Mutating a nanobody against a gamma-glutamylcyclotransferase family protein

The surface this nanobody covers on its target, a gamma-glutamylcyclotransferase family protein from Poseidonibacter lekithochrous, consists of a short helical stretch, the loop that follows it and a neighbouring patch of strands. All structures and outcomes here come from a structural model, so they are plausible predictions that no experiment has checked.

Target sequence: MKNIAILVYGSLINKDELIGEGVDISSCTPVVLEGFKREFSQKSQRPIYLGSNKAVLTVIKDKNSFCNAILVPNIKEKDLEVLDHREAGYNRVKVSLDSLNFKYQALNEKIDEVYIYLGKDEFYDTSLVPIPKYLDICLKGASSWDEQFYNDFLKTTFTQEKSLKESIK

Starting nanobody: QVQLQESGGGLVQPGGSLRLSCAASGTIADSITLGWYRQAPGKERELVASINRRGFALYAESVEGRFTISRDNVKNTLYLQMNSLKPEDTAMYYCRDFSRNSWGQGTQVTVSS

Co-folded model of the target and the binder:
Amino acid sequence: MKNIAILVYGSLINKDELIGEGVDISSCTPVVLEGFKREFSQKSQRPIYLGSNKAVLTVIKDKNSFCNAILVPNIKEKDLEVLDHREAGYNRVKVSLDSLNFKYQALNEKIDEVYIYLGKDEFYDTSLVPIPKYLDICLKGASSWDEQFYNDFLKTTFTQEKSLKESIK
Amino acid sequence: QVQLQESGGGLVQPGGSLRLSCAASGTIADSITLGWYRQAPGKERELVASINRRGFALYAESVEGRFTISRDNVKNTLYLQMNSLKPEDTAMYYCRDFSRNSWGQGTQVTVSS
Repeated sequence: MKNIAILVYGSLINKDELIGEGVDISSCTPVVLEGFKREFSQKSQRPIYLGSNKAVLTVIKDKNSFCNAILVPNIKEKDLEVLDHREAGYNRVKVSLDSLNFKYQALNEKIDEVYIYLGKDEFYDTSLVPIPKYLDICLKGASSWDEQFYNDFLKTTFTQEKSLKESIK
Repeated sequence: QVQLQESGGGLVQPGGSLRLSCAASGTIADSITLGWYRQAPGKERELVASINRRGFALYAESVEGRFTISRDNVKNTLYLQMNSLKPEDTAMYYCRDFSRNSWGQGTQVTVSS
């Protein structure tokens, strides 16, 4: 059987959100992903956010960018179908392990394939501002890993062309 | 089983330079991430720099602009060029292969006036 992992970079970096999805936190690895830019530029297709002119997170491919994320291992192929449903506004894209930098801790899991959910073009809008409740979940999530992960999250997450680190001053 | 051995440490004056080497006993071409850590007396081991297989490097804020990590997959060696050294850089320096979760034995760097 293939050892499948996903990279989560938005609200699912929050440990409570991961636990709610049945994830074993002790198996997860914080990591840096080369070649992607994280932005509050996704119109959410979740019912609780419909009608909002505000954004949740997506990533876009950008060879000069990087962002930190959580590598969630032990994903079964059946679980990918469930995740595809949860992430209806996103496409599942395969990511090369070569794009990862394990700056925070060693990888202790065997992984054959890595996937990430990339927002669909039709929902992309860089003029939007973050949904306040969603942003709070992400910030609390990032801070729960450690201080360096939190600072990296602020530096590598963008809204309206500025990083969160610049924006929260 | 790949073993790692650091070298190139020593005593240097503030403002000086050192180049650390980490020789691997086998191929590192398949290693996704390699890195350098340091540990000062009484402190926790901290990441100094890391580099992925494509050569994408990340640095601790305290060393950015002064240190350069590089890897040579042909010679199976990881390097750390340390410039503009400060007393705060004094530590035991370790190389690490994150893919195999292996560590070197360390090399001492002492920056003293």

Residues are numbered sequentially along each chain, without an antibody scheme. At the start, the binder's CDR2 spans the target's strand residues V32, E34 and F66, its helical D98 and S99, and its loop residues N101 and K103. CDR1 rests on target L97 and F102, and CDR3 on F102, Q105 and A106. All mutations are in the binder, and each mutant is built on and compared with the current lead, initially the starting nanobody.

I51L, F56E and L58F together are expected to hurt badly. The model finds no reliable placement for this mutant. In the current lead, binder I51 only grazes target N101, but F56 lies against target E34 and F66, and L58 against V32, F66, N101 and K103. Glutamate at 56 would replace a ring with a negative charge beside another acid, a plausible cause, though the mutations cannot be separated.

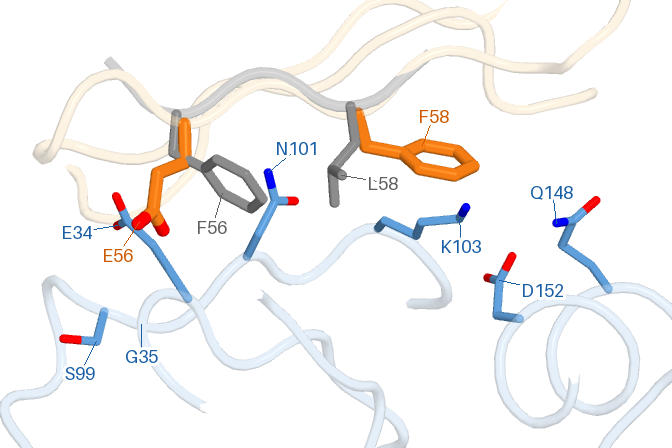
L58F and F56E near target E34, N101 and K103, with old side chains in gray, new ones in orange and target residues in blue. Dashes in these pictures mark polar contacts in a single prediction; the text goes by what most predictions agree on, which may be fewer bonds.

With S50T, R53Y and F98D, the modelled interface deteriorates sharply, leaving no trustworthy pose. Binder S50 normally hydrogen-bonds to target N101, R53 forms a salt bridge with target D98, and F98 sits against target F102, Q105 and A106. Tyrosine cannot supply that salt bridge, and aspartate would bring charge to a largely nonpolar contact. Either could contribute.

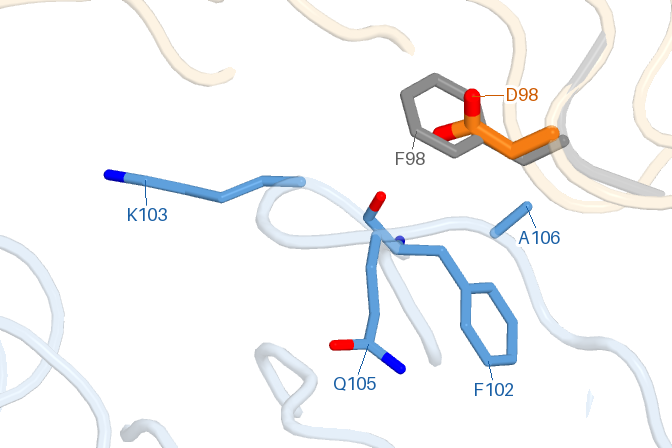
F98D with target F102, K103, Q105 and A106.

R54N with S99T improves the modelled interface greatly, and this mutant becomes the current lead. In CDR2, R54 touched and hydrogen-bonded to target S99. The shorter N54 instead lies against target D98 and hydrogen-bonds to its backbone and to the E34 side chain. A compact amide seems well sized to link helix and strand here. In CDR3, binder S99 had no consistent contact and T99 just brushes target L107. The contacts point toward N54, but the gain belongs to the pair.

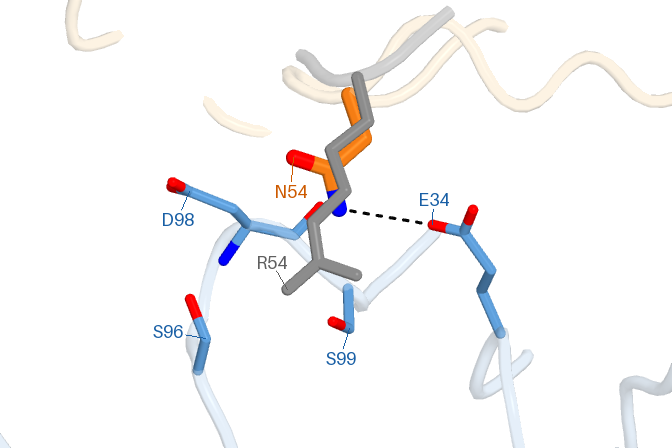
R54N with target E34, D98 and S99.

N52R alone is expected to hurt severely. No dependable pose emerges. Binder N52 hydrogen-bonds to target E34 and the D98 backbone while nestling against target N101. Arginine might seem a match for this acidic neighbourhood, but it is probably too long for the space the asparagine fills.

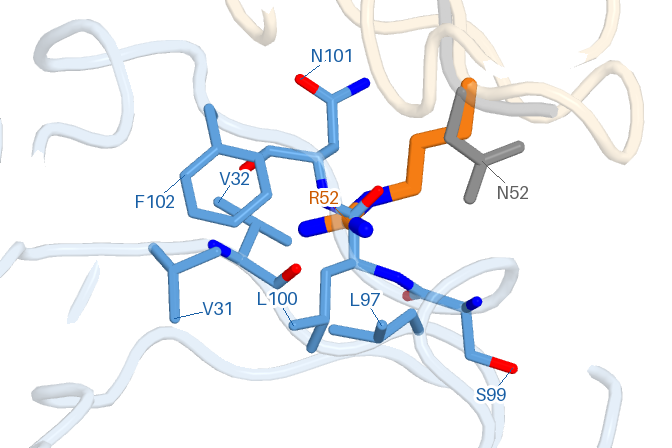
N52R with target V32, L97, S99 and N101.

The modelled interface deteriorates with N54K. Lysine still touches target D98 but loses the hydrogen bonds to E34 and the D98 backbone, and a new contact between binder F56 and target N101 does not compensate. As with the original arginine, a long positive side chain makes no salt bridge here, which suggests that hydrogen-bond geometry matters more than charge.

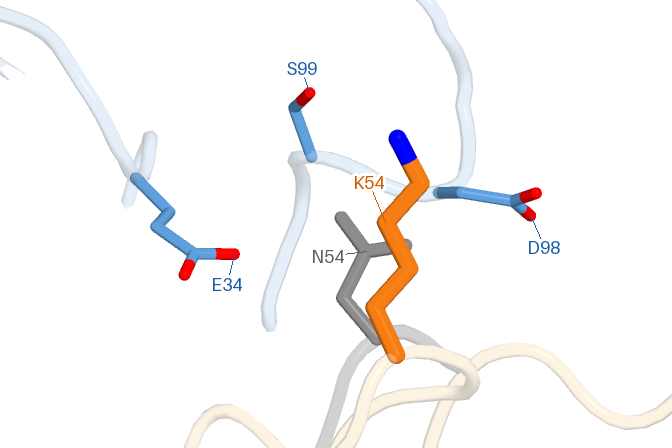
N54K with target E34, D98 and S99.

Combining I32L, F56Y and F98L is expected to help, and all three pass into the current lead. Binder L32 covers target L97 and F102 as isoleucine did. Y56 stays on target E34 and F66 but lacks the backbone hydrogen bond that F56 made to target N101. L98 only skims target F102, Q105, A106 and L107, where phenylalanine sat against F102 and A106 and made a backbone hydrogen bond with L107. Binder N54 gains a hydrogen bond to target S99, but overall the contacts do not readily explain the improvement.

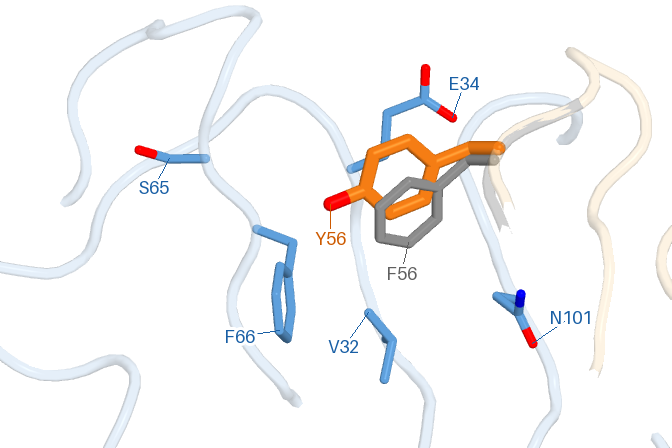
F56Y with target V32, E34, F66 and N101.

T33S plus L58F makes the modelled interface deteriorate markedly. Binder S33 keeps threonine's contact and backbone-directed hydrogen bond with target F102 but, lacking the methyl group, no longer touches target N101. F58 retains target F66 and K103 while losing V32 and N101. Binder Y56 also leaves F66 and N54 loses its bond to target S99, although L98 settles against F102. A rigid ring at 58 may disturb its neighbours, but T33S could share the blame.

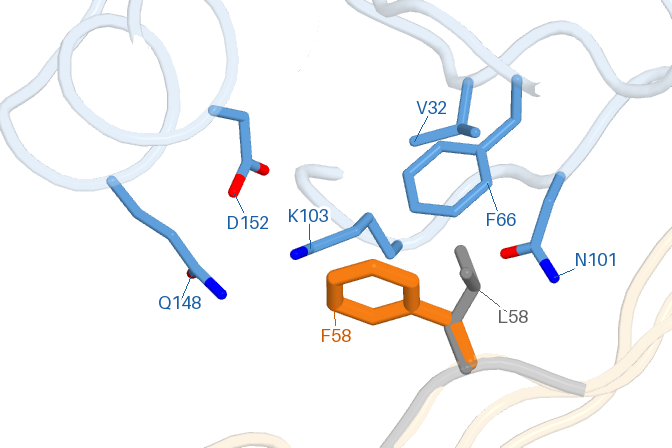
L58F with target V32, F66, N101 and K103.

S50T, R53I and L58R are expected to hurt a great deal. Binder T50 preserves the hydrogen bond to target N101. I53 still touches target D98 but cannot form the salt bridge. R58 gains a salt bridge with target E34 and stays on F66, yet gives up V32, N101 and K103. Elsewhere, binder N52 loses its bond to E34, N54 its bond to target S99, and T33 its contact with target N101. The new charge pair may come at the expense of the existing network.

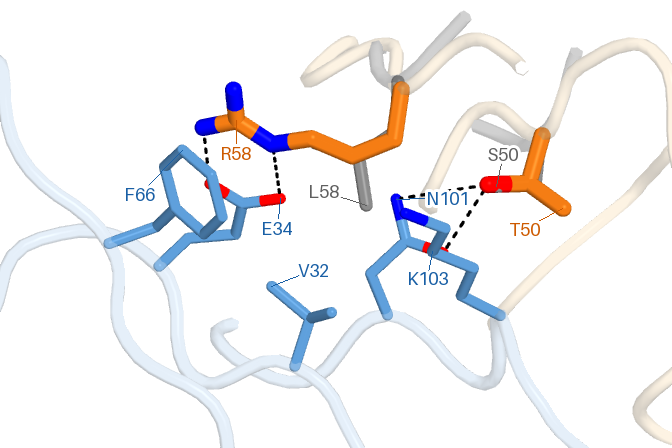
L58R and S50T with target V32, E34, F66, N101 and K103.

Under N52R, N54L and Y56G, the modelled interface deteriorates drastically. The model cannot place the binder with confidence, as happened with N52R alone. In addition, leucine cannot reproduce the side-chain hydrogen bonds from binder N54 to target S99 and the D98 backbone, and glycine removes the ring covering target E34 and F66. Their separate costs are unknown.

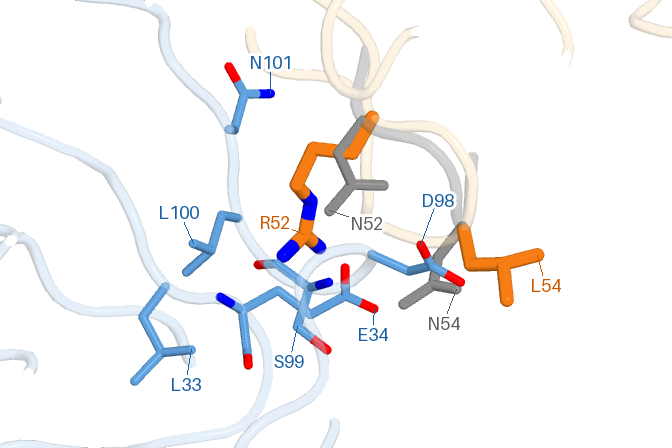
N52R and N54L with target E34, D98, S99 and N101.

Y56F on its own is expected to help substantially, and it joins the current lead. Without the hydroxyl, the binder's ring reaches target V32 and N101 as well as E34 and F66, and the backbone hydrogen bond to N101 returns. Binder S50 adds its own backbone bond to target N101 and a contact with K103, while N54 releases target S99. The hydroxyl probably kept the ring from seating fully. This reversal also implies that the earlier three-mutation gain came from I32L, F98L or both, despite F56Y.

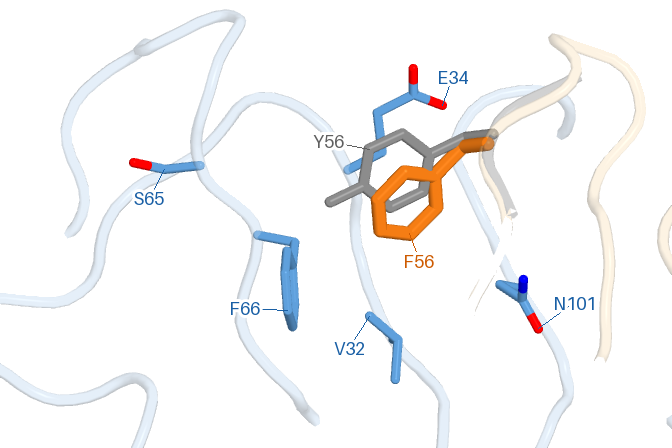
Y56F with target V32, E34, F66 and N101.

S50H, I51K and N54S are expected to hurt heavily, and the mutant has no credible pose. Binder S50 fits closely against target N101 and K103, where histidine may be too bulky. I51 hardly meets the target, so lysine there might instead unsettle the nanobody's own fold. Serine at 54 may be too short to span target E34 and the D98 backbone.

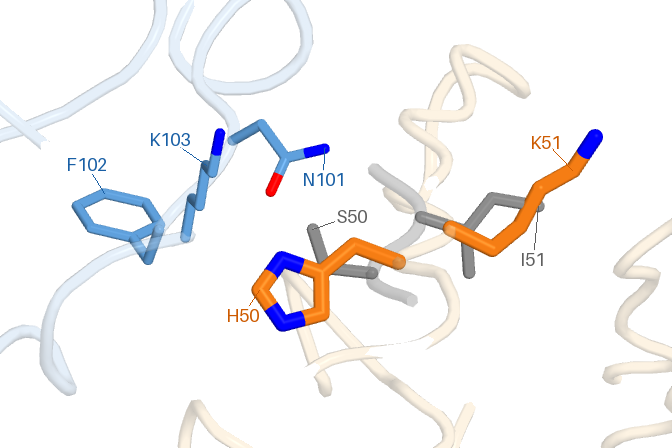
S50H and I51K with target N101, F102 and K103.

The modelled interface deteriorates steeply with T33S, N54R and F56Y. No convincing placement remains. This mutant trims the binder methyl group near target N101, removes the amide linking target E34 and D98, and restores the hydroxyl on the ring beside target F66. F56Y is already unfavorable in isolation, and the other mutations may add to its cost.

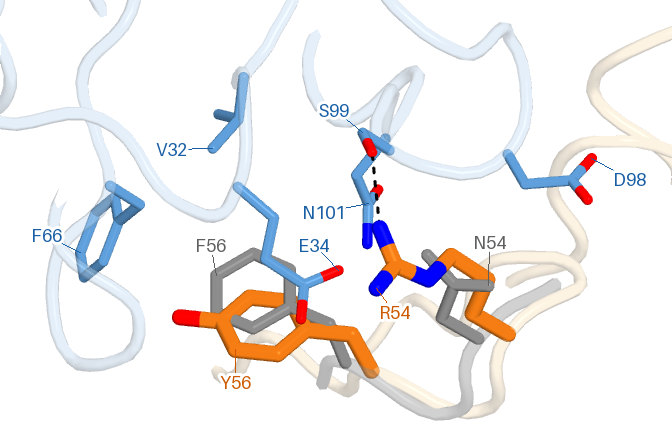
F56Y and N54R with target V32, E34, F66, D98 and N101.

R53S, L58Y and L98Y together are expected to hurt considerably, with the pose left uncertain. Serine removes the binder's salt bridge to target D98. Tyrosines replace one leucine lodged among target V32, F66, N101 and K103 and another that now rests on A106, its backbone bonded to that of L107. Lost charge pairing and added bulk are both possible causes.

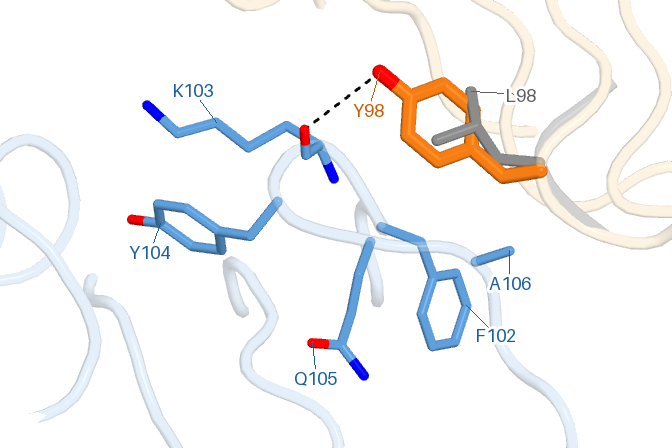
L98Y with target F102, Q105 and A106.

T33I with L98M causes the modelled interface to deteriorate badly. The binder has no well-defined position on the target. Isoleucine resembles threonine in shape but lacks the hydroxyl that likely makes the bond to the target F102 backbone. Methionine is a milder exchange for the leucine on target A106, so suspicion falls on T33I, without a single mutant to confirm it.

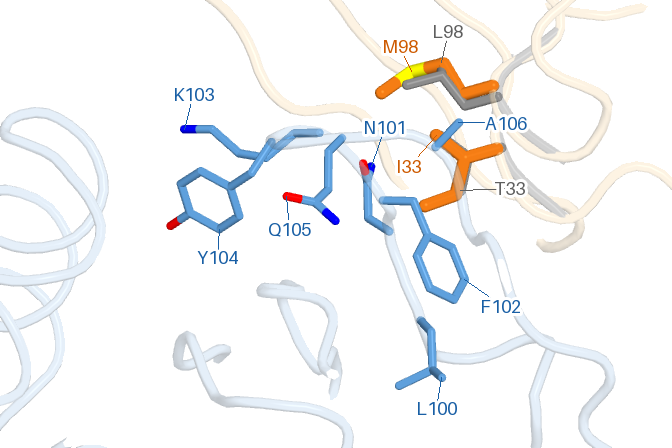
T33I and L98M with target N101, F102 and A106.

N52R, tried alone on the current lead, is again expected to hurt severely. The model offers no reliable pose. The changes since its first test apparently do not make room for arginine where binder N52 meets target E34, D98 and N101.

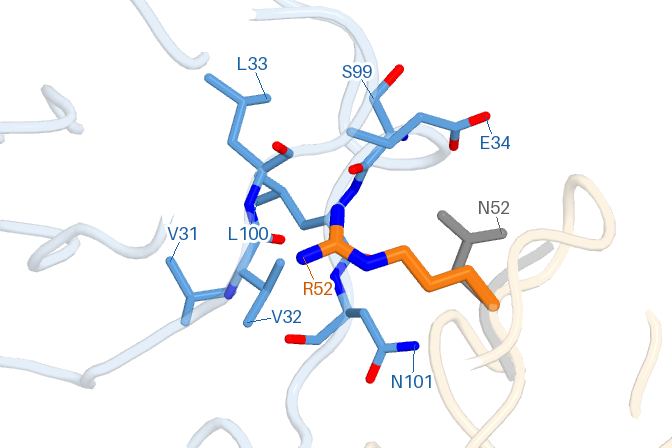
N52R with target V32, E34, S99 and N101.

The best design overall is the Y56F mutant, which differs from the start by I32L, R54N, F98L and S99T. Its modelled interface is confidently placed and greatly improved, and it includes a salt bridge from framework E61 to target K155.

Final nanobody: QVQLQESGGGLVQPGGSLRLSCAASGTIADSLTLGWYRQAPGKERELVASINRNGFALYAESVEGRFTISRDNVKNTLYLQMNSLKPEDTAMYYCRDLTRNSWGQGTQVTVSS

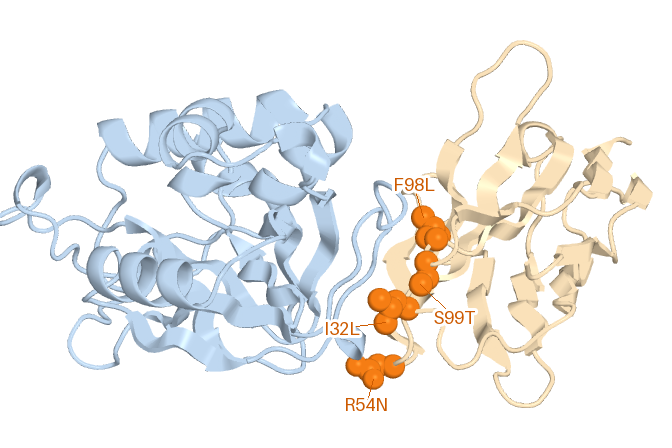
The whole final complex, with the target in pale blue, the binder in pale orange and side chains that differ from the start as orange spheres.

The predictions favor a binder whose CDR2 fits closely around target E34, D98 and N101. They favor compact amides at binder 52 and 54, each bonding to E34 and the D98 backbone, with serine at 50 bonding to target N101 and arginine at 53 pairing with D98. Over target V32 and F66, they favor phenylalanine at 56 and leucine at 58. Along the target's loop, the favored set is leucine at 32 and threonine at 33 against F102, with leucine at 98 beside A106 and L107.

The clearest things to avoid are arginine at 52, lysine at 54 and tyrosine at 56, each unfavorable when tested alone. Aromatic or charged residues at 58, and replacements for T33, S50 or R53, appear only in unfavorable combinations, so those cautions are less certain. Although the site has acidic residues, the predictions favor well-placed hydrogen bonds and snug nonpolar contacts over added positive charge.